The target is a DUF2384 domain-containing protein from Actinomycetes.

Target sequence: MTSAAEIAREMADEVVRTRRTVAALGAAIEAAHVRASPALARAVQAEEGLYQRIADEFGLLTSAEAGRRLGSRSKAARNLALSARRDGQLLALRRGRYDLFPGFQFDDHGARPVVAALIALGEEHERSEAGLVQWLMAPTTYLDGLRPVDVIDDPDRLLSVAREAFGVQW

Starting antibody Fv: VH: QVQLQQSGPRLVRPSQTLSLTCAISGDSITNDKYLWNWIRQSPSRGLEWLGYTRYYDSWLNDYAVSVKSRITVNPDTSRNQFTLQLNSVTPEDTALYYCARQLRAGPLGYWGQGTLVTVSS VL: QSALTQPASVSGSPGQSITISCTGTSSDVELGFYVSWYQQHPDKAPKVLLYYAIIRKSGVSSRFSGSKSGNTASLTISGLQAEDQADYHCSSLLINNTWVFGGGTKLTVL

Structure prediction before any mutation:
Amino acid sequence: MTSAAEIAREMADEVVRTRRTVAALGAAIEAAHVRASPALARAVQAEEGLYQRIADEFGLLTSAEAGRRLGSRSKAARNLALSARRDGQLLALRRGRYDLFPGFQFDDHGARPVVAALIALGEEHERSEAGLVQWLMAPTTYLDGLRPVDVIDDPDRLLSVAREAFGVQW
Amino acid sequence: QVQLQQSGPRLVRPSQTLSLTCAISGDSITNDKYLWNWIRQSPSRGLEWLGYTRYYDSWLNDYAVSVKSRITVNPDTSRNQFTLQLNSVTPEDTALYYCARQLRAGPLGYWGQGTLVTVSS
Amino acid sequence: QSALTQPASVSGSPGQSITISCTGTSSDVELGFYVSWYQQHPDKAPKVLLYYAIIRKSGVSSRFSGSKSGNTASLTISGLQAEDQADYHCSSLLINNTWVFGGGTKLTVL
Repeated sequence: MTSAAEIAREMADEVVRTRRTVAALGAAIEAAHVRASPALARAVQAEEGLYQRIADEFGLLTSAEAGRRLGSRSKAARNLALSARRDGQLLALRRGRYDLFPGFQFDDHGARPVVAALIALGEEHERSEAGLVQWLMAPTTYLDGLRPVDVIDDPDRLLSVAREAFGVQW
Repeated sequence: QVQLQQSGPRLVRPSQTLSLTCAISGDSITNDKYLWNWIRQSPSRGLEWLGYTRYYDSWLNDYAVSVKSRITVNPDTSRNQFTLQLNSVTPEDTALYYCARQLRAGPLGYWGQGTLVTVSS
Repeated sequence: QSALTQPASVSGSPGQSITISCTGTSSDVELGFYVSWYQQHPDKAPKVLLYYAIIRKSGVSSRFSGSKSGNTASLTISGLQAEDQADYHCSSLLINNTWVFGGGTKLTVL
């Protein structure tokens, strides 16, 4: 039976290992004889870059913060956000054991309804939550070099672009 | 491709329990992206949503207000199916009953073939 | 009374375009993005055409399109064909998380 102290130690060790790996990637690629997989190293670096861009531009919210943006004024804020994710109303990015909610999903009235539509469309075309966030943050020729997130306030335009982009069979 | 195959009796007497089964092939009832619904259709009421079951960490249900005191939707994971039980039926429960799979954020995308249930003496 | 109002019937000739409306009927019903459209041929189960007002389900012809303005959603069928003769239903998720359907529209192709 695993104690709470053992679980906490394993989480701390995971954070340290992850931080060490990220910190070593740039220097190790250039200067050291590191035997790490080049494909894995690039994937880790790209994921961290995406998270940093989202955090800087829009914020990455905890479940409690996201629940407050949904209108919760109470201790139930975390559960409100988790229920919204469960029901396909919000996107989340997993970091370790925690879910982080991109801030672009919210306006002055709560969750943007277009997010739920994107989730439903993405699931029809087998796109994950992470894939949808990546698509939102990447420039596309469908928008003459704009990112889909740049038109999030125009739901009809955003959904039309998504339908064209996700409907292409590869 | 997901397919939904319905079964159950077509004649039920007033005050008895209507019971229908929807068998799922090509997907799992525990797939947490989906909700497993019952809908009925009659000439007087048109299409009417009745309720669903779904799995997300545990089994969750919701039912239409009009029937919530009489309805139960039960999953059966071992047989990959779900059932509708509607208690204390009256002739107004005579309808064509459908099961349907819903994406959690989307439409009722796949429907069973329908079962006409008549409630009469 | 249905929470969503549709015309009982519409008609058109082959090659024409027709539009079917779906409007919320009370202060408790406000159409959002959650509008779906279903086609139902006689003795068949409904088949989803559109969801979130404008998104075509995979495999649905581009002749079917949707729009939403205010409390009214619309389904437009262009290039009308004989096989489009069917019943058409709209649906929406209400604020209290209850799915509702419109009364249905019978389309006749003349």

Every structure and binding outcome here is a computed prediction, with no experiment behind it.

The first variant is L:F33I. (H: and L: mark the antibody's heavy and light chains, unprefixed residues are the target's, and each chain is numbered sequentially.) L:Phe33, in CDR-L1, rests against the target's Pro113, Val114 and Pro155. For this mutation, the model predicts severely impaired binding. It cannot place the antibody with confidence, so there are no new contacts to inspect. Isoleucine is hydrophobic too, but its short, branched side chain probably cannot cover this patch as a flat ring does. The starting design stays.

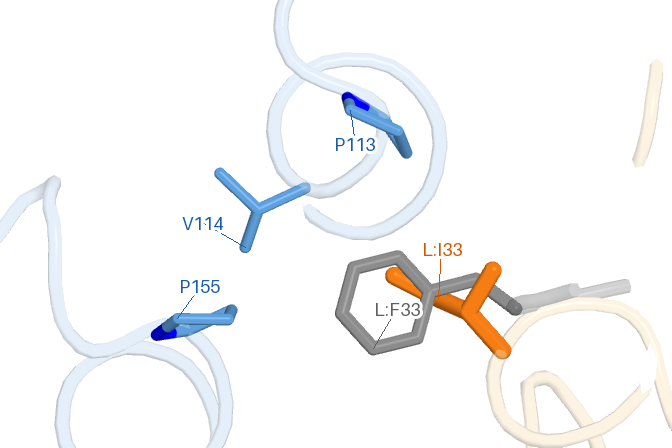
L:F33I beside target Pro113, Val114 and Pro155, with the old side chain in gray, the new one in orange and the target's residues in blue. In every panel, a dashed line is a polar contact in that particular model; the text goes by what most predictions agree on, which may be fewer bonds.

Next comes H:R54W/L:I55Y. H:Arg54, in CDR-H2, forms a salt bridge with Asp87 and a hydrogen bond to the backbone of Arg86, despite the like charge nearby. L:Ile55, in CDR-L2, lies against Leu121. Should the binder carry both mutations, its affinity is expected to fall sharply, and neither is kept. No reliable complex emerges. Tryptophan removes the charge that paired with Asp87, while tyrosine adds bulk at a hydrophobic contact, and either could be responsible.

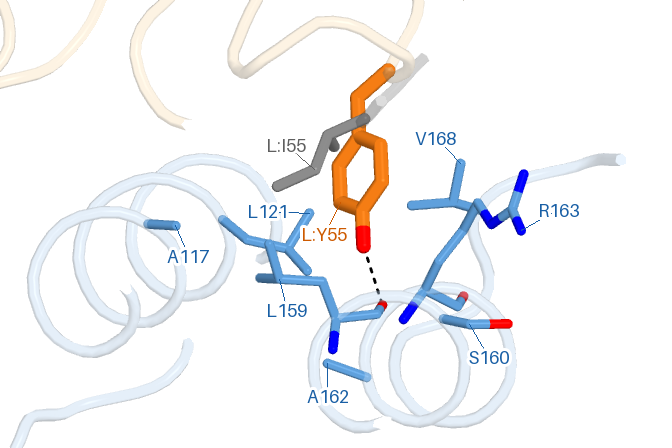
L:I55Y among target residues including Ala117, Leu121, Leu159 and Arg163.

H:R54K changes that same arginine alone, retaining a positive charge where it meets Asp87 and the Arg86 backbone. The predicted consequence is much weaker binding, with no dependable bound structure. Charge alone appears insufficient. Arginine ends in a broad guanidinium group that can engage a carboxylate and a backbone carbonyl together, which may be harder for the shorter lysine. H:Arg54 stays.

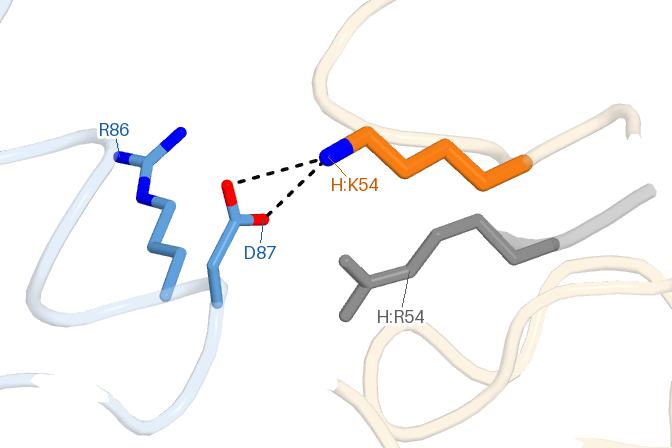
H:R54K beside target Arg86 and Asp87.

H:R104K/L:K57N alters residues facing the target's glutamates. H:Arg104, in CDR-H3, makes a salt bridge with Glu123, lies across Asp87 and Gly88, and hydrogen-bonds to the backbone of Arg85 and Arg86. L:Lys57, in CDR-L2, leans on Glu124 and pairs with its charge. The model reports greatly impaired binding, so the variant is dropped. Its position on the target is uncertain. Lysine may fail to span the arginine's network, and asparagine cannot form a salt bridge, but these effects cannot be separated here.

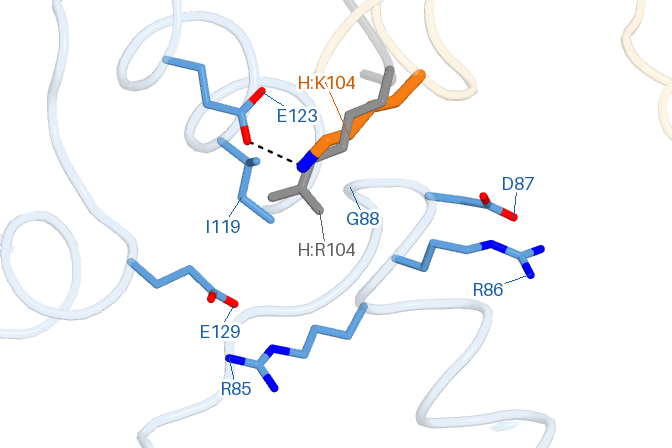
H:R104K with target residues including Arg85, Arg86, Asp87, Gly88 and Glu123.

H:Y56Q replaces a CDR-H2 tyrosine that sits against Arg86. With glutamine there, predicted affinity falls steeply, and the model finds no convincing way to dock the antibody. An aromatic ring offers arginine a broad surface and the possibility of a cation–π interaction, which a flexible amide probably cannot replace. The starting design remains the best design so far.

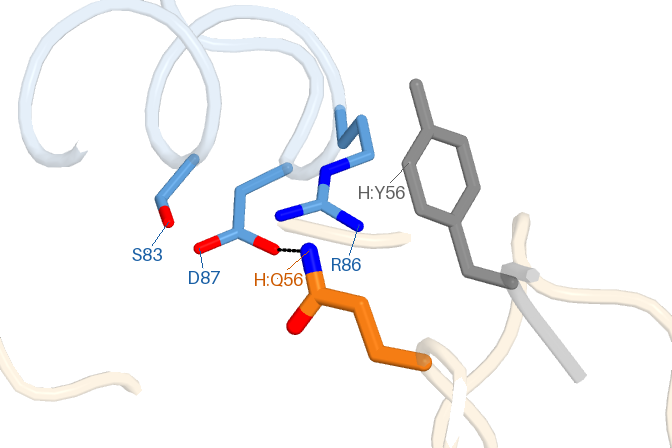
H:Y56Q near target Ser83, Arg86 and Asp87.

L:Y52F removes the hydroxyl from a CDR-L2 tyrosine that covers Ala116, Ala117 and Ala120 on a target helix. The computed consequence is roughly preserved binding. Phenylalanine covers the same alanines, suggesting that the ring is what this nonpolar surface needs. Elsewhere, L:Tyr34 gains contact with Ala116, while H:Arg104 loses its hydrogen bonds to the backbone of Arg85 and Arg86. With no clear advantage, the mutation is not carried forward.

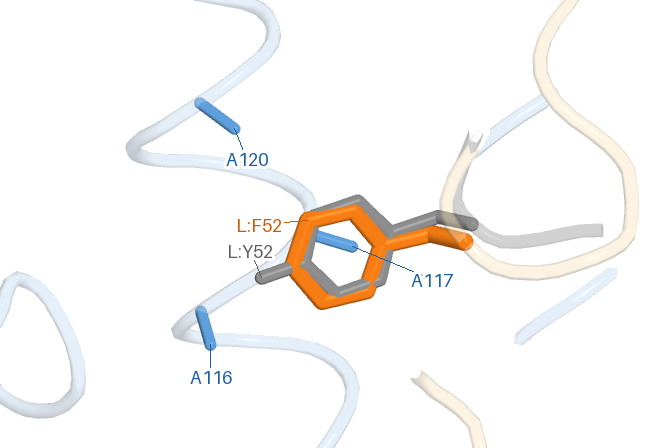
L:Y52F beside target Ala116, Ala117 and Ala120.

H:Y56T/L:Y51V swaps two tyrosines for small, branched residues. H:Tyr56 is the ring against Arg86, while L:Tyr51, a framework residue, touches Ala120, Leu121 and Glu124 and hydrogen-bonds to that glutamate. Modelled binding is badly impaired, and both tyrosines stay. There is no trustworthy structure to examine. The smaller side chains plausibly leave gaps, though this variant cannot tell us which site matters more.

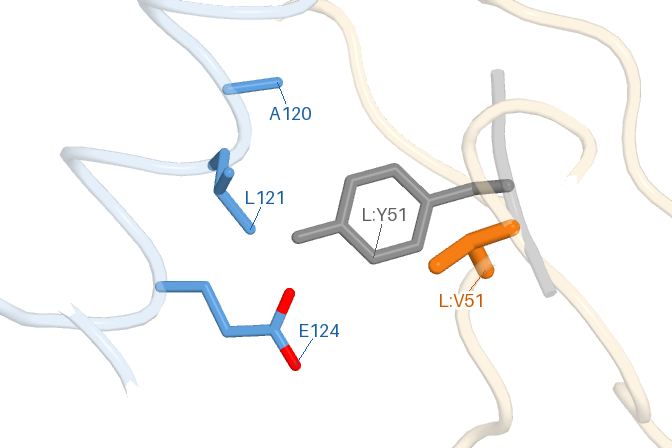
L:Y51V beside target Ala120, Leu121 and Glu124.

L:Y34R puts arginine in place of a CDR-L1 tyrosine that only grazes Gln89. Should the binder carry this mutation, its affinity is predicted to rise, making it the best design so far. The arginine also just brushes Gln89, so the contacts do not explain the gain. A longer-range attraction to acidic target residues such as Asp87 is conceivable, but no new salt bridge appears. L:Y34R is carried forward.

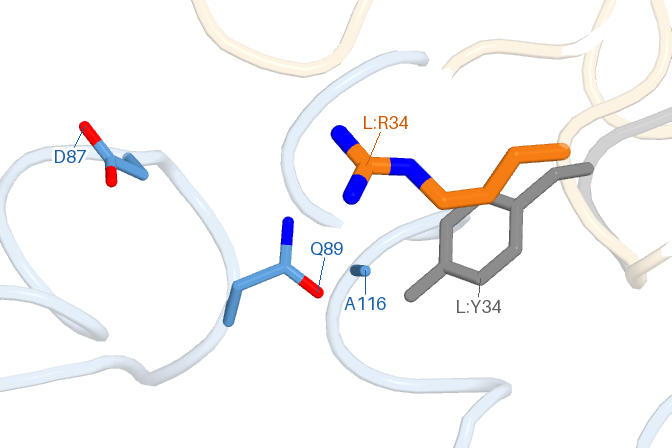
L:Y34R with target Asp87, Gln89 and Ala116.

On that background comes H:R104K/L:Y52K. H:Arg104 still meets Asp87, Gly88, Glu123 and the Arg85 backbone, and L:Tyr52 still covers the alanine patch. The predicted result is greatly weakened binding, without a credible bound arrangement, and the pair is discarded. A charged lysine seems a poor match for alanines that accept either tyrosine or phenylalanine, although the loss of H:Arg104 could equally account for the drop.

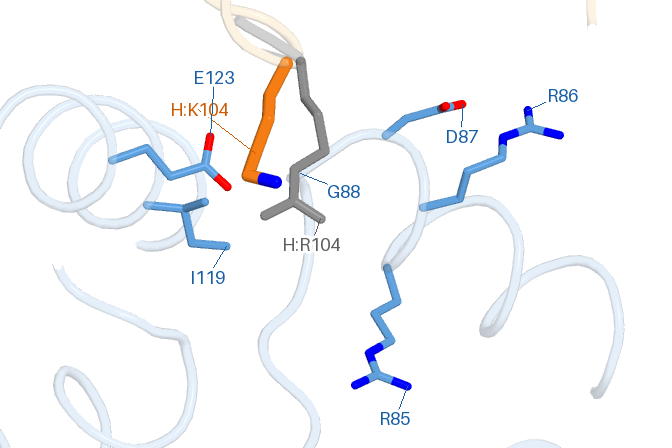
H:R104K, laid onto the earlier design's pose, with target residues including Arg85, Asp87, Gly88 and Glu123.

H:Y34A trims a tyrosine in the heavy chain's CDR-H1 that has no consistent contact with the target. The model predicts improved binding, and this becomes the best design so far. Alanine makes no steady contact either, but the interface shifts elsewhere. H:Ala105 gains a backbone-to-backbone hydrogen bond with Asp87, and L:Ile55 reaches Ala117. Meanwhile, H:Leu60 leaves Arg86, and L:Lys57 trades its salt bridge with Glu124 for simple packing. The benefit is presumably indirect: removing a bulky ring may let neighboring loops settle differently.

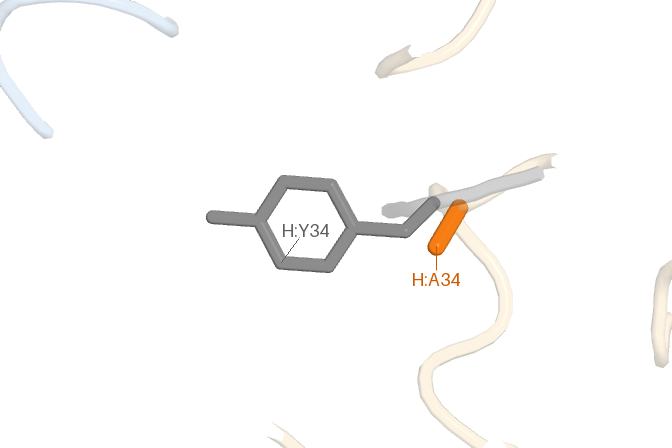
H:Y34A, with no target residue close enough to be drawn.

With L:Y34R and H:Y34A in place, L:Y51H changes the framework tyrosine that lies on Ala120 and Leu121 and hydrogen-bonds to Glu124. If the binder carries histidine here, its computed affinity plunges, so the tyrosine is retained. The model cannot settle on a complex. Histidine is aromatic and can donate a hydrogen bond, but it is smaller and more polar, and may be unable to cover the hydrophobic surface while reaching the glutamate.

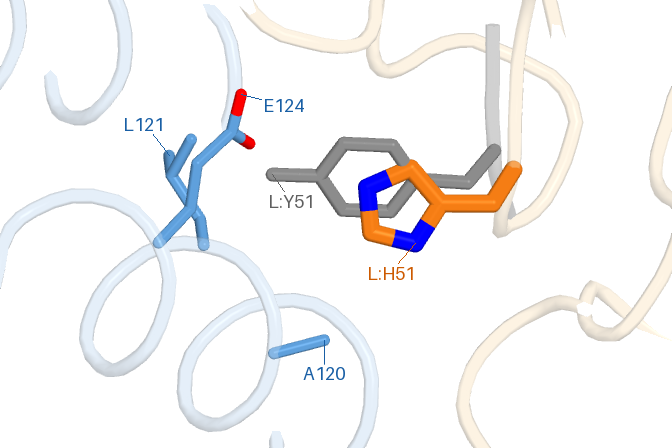
L:Y51H beside target Ala120, Leu121 and Glu124.

L:Y51R brings a long, positive side chain to the same tyrosine's site on Ala120, Leu121 and Glu124. The expected consequence is far weaker binding, again with no well-defined complex. Arginine could in principle pair with Glu124, but that possibility apparently does not make up for tyrosine's combination of a rigid, nonpolar ring and a well-placed hydroxyl. The best design so far is unchanged.

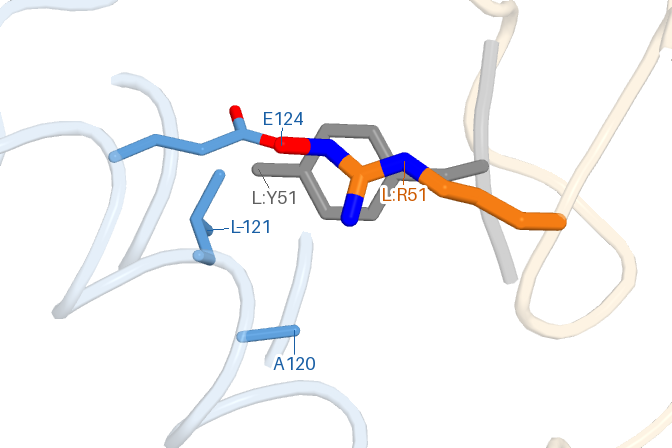
L:Y51R beside target Ala120, Leu121 and Glu124.

H:L103H/H:R104K changes adjacent CDR-H3 residues. At this stage H:Leu103 only skims Glu123, while H:Arg104 forms a salt bridge with it, rests on Asp87 and Gly88, and bonds to the Arg85 backbone. The model's output is severely impaired binding, with no secure placement on the target, and the variant is set aside. Every variant containing H:R104K has fared this way, which suggests that the arginine matters. Each also carried another mutation, however, so the case is circumstantial.

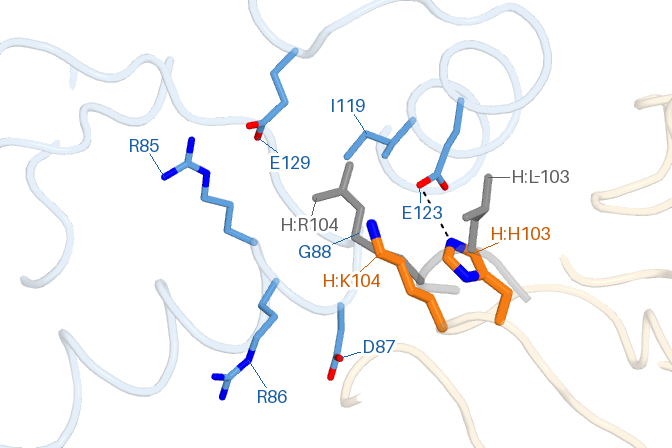
H:L103H/H:R104K with target residues including Arg85, Asp87, Gly88 and Glu123.

H:L35I/H:Y56W changes a CDR-H1 leucine with no lasting target contact and enlarges the ring that rests on Arg86. With this pair, predicted affinity rises, and both mutations join the best design so far. H:Trp56 lies against Arg86, while H:Ile35 still makes no steady contact. H:Arg54 regains its hydrogen bond to the Arg86 backbone, and L:Asn97, in CDR-L3, forms one with Asp87. In exchange, H:Ala105 loses its bond to Asp87, L:Phe33 and L:Ile54 come away from Pro113 and Asp156 respectively, and H:Arg104 sits closer to the like charge of Arg85. Tryptophan's larger, electron-rich ring may suit Arg86 better, but H:L35I could contribute by adjusting the loops.

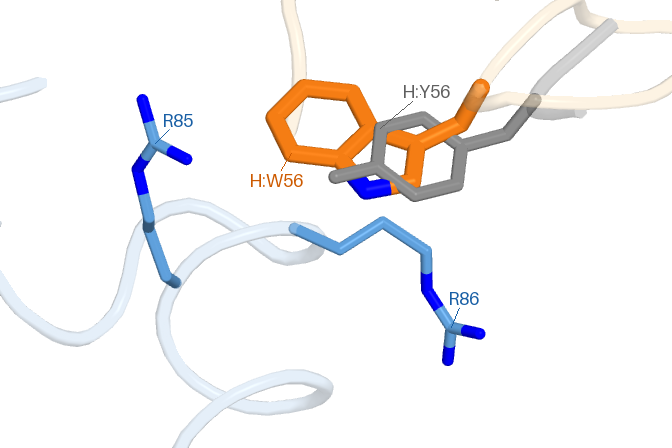
H:Y56W beside target Arg85 and Arg86.

H:W56D replaces that tryptophan on Arg86 with a negatively charged aspartate. The modelled consequence is much weaker binding, so tryptophan stays. Aspartate does touch Arg86 and forms a salt bridge with it. L:Phe33 also returns to Pro113, and H:Arg104 is no longer close to the charge of Arg85. However, H:Arg54 loses both its packing against Arg86 and its hydrogen bond to that residue's backbone. A charge pair seems to be worth less here than a broad aromatic face, which may also help hold H:Arg54 in position.

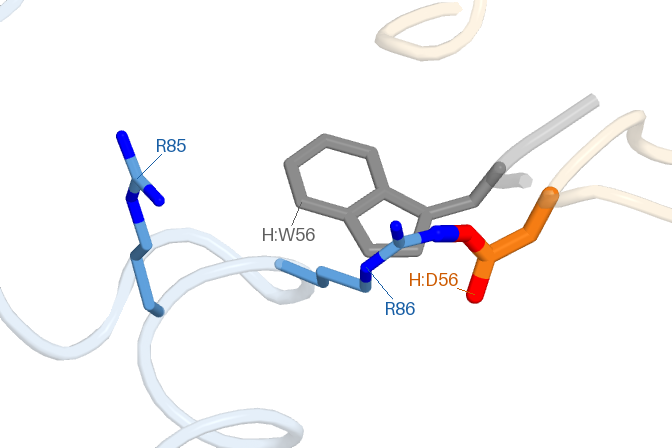
H:W56D beside target Arg85 and Arg86.

The best design overall carries H:Y34A/H:L35I/H:Y56W/L:Y34R. It is predicted to bind far better than the start, with a confidently modelled interface.

Final sequence: VH: QVQLQQSGPRLVRPSQTLSLTCAISGDSITNDKAIWNWIRQSPSRGLEWLGYTRYWDSWLNDYAVSVKSRITVNPDTSRNQFTLQLNSVTPEDTALYYCARQLRAGPLGYWGQGTLVTVSS VL: QSALTQPASVSGSPGQSITISCTGTSSDVELGFRVSWYQQHPDKAPKVLLYYAIIRKSGVSSRFSGSKSGNTASLTISGLQAEDQADYHCSSLLINNTWVFGGGTKLTVL

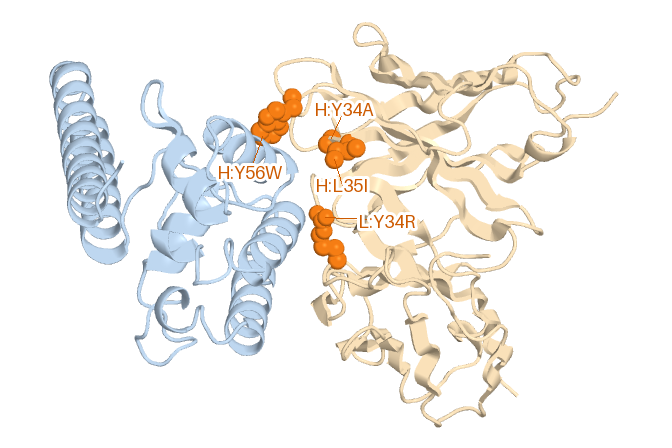
The whole final complex, with the target in pale blue, the binder in pale orange and the side chains that differ from the start as orange spheres.

The predictions favor a binder that holds two neighboring parts of this target. Around Arg85 to Gly88, they favor an aromatic residue against Arg86, as H:Trp56 provides, and arginines with the reach to combine salt bridges with backbone hydrogen bonds. H:Arg54 pairs with Asp87, helped by a hydrogen bond from L:Asn97, and H:Arg104 pairs with Glu123. Along the helix from Ala116 to Glu124, they favor tyrosine or phenylalanine at L:52 over the alanines, and tyrosine at L:51 for both packing and hydrogen bonding. L:Ile55 adds hydrophobic contact, while L:Lys57 and the L:Ser58 backbone meet Glu124. At the margins, L:Arg34 and the small H:Ala34 are preferred despite little or no direct contact.

The changes to avoid, by the same predictions, are giving up the ring at H:56, replacing L:Tyr51 and, at least in the starting design, swapping L:Phe33 for isoleucine. Lysine is a poor stand-in for H:Arg54, and possibly for H:Arg104. Where a ring already lies against a charged target residue, the models favor keeping it over introducing the opposite charge.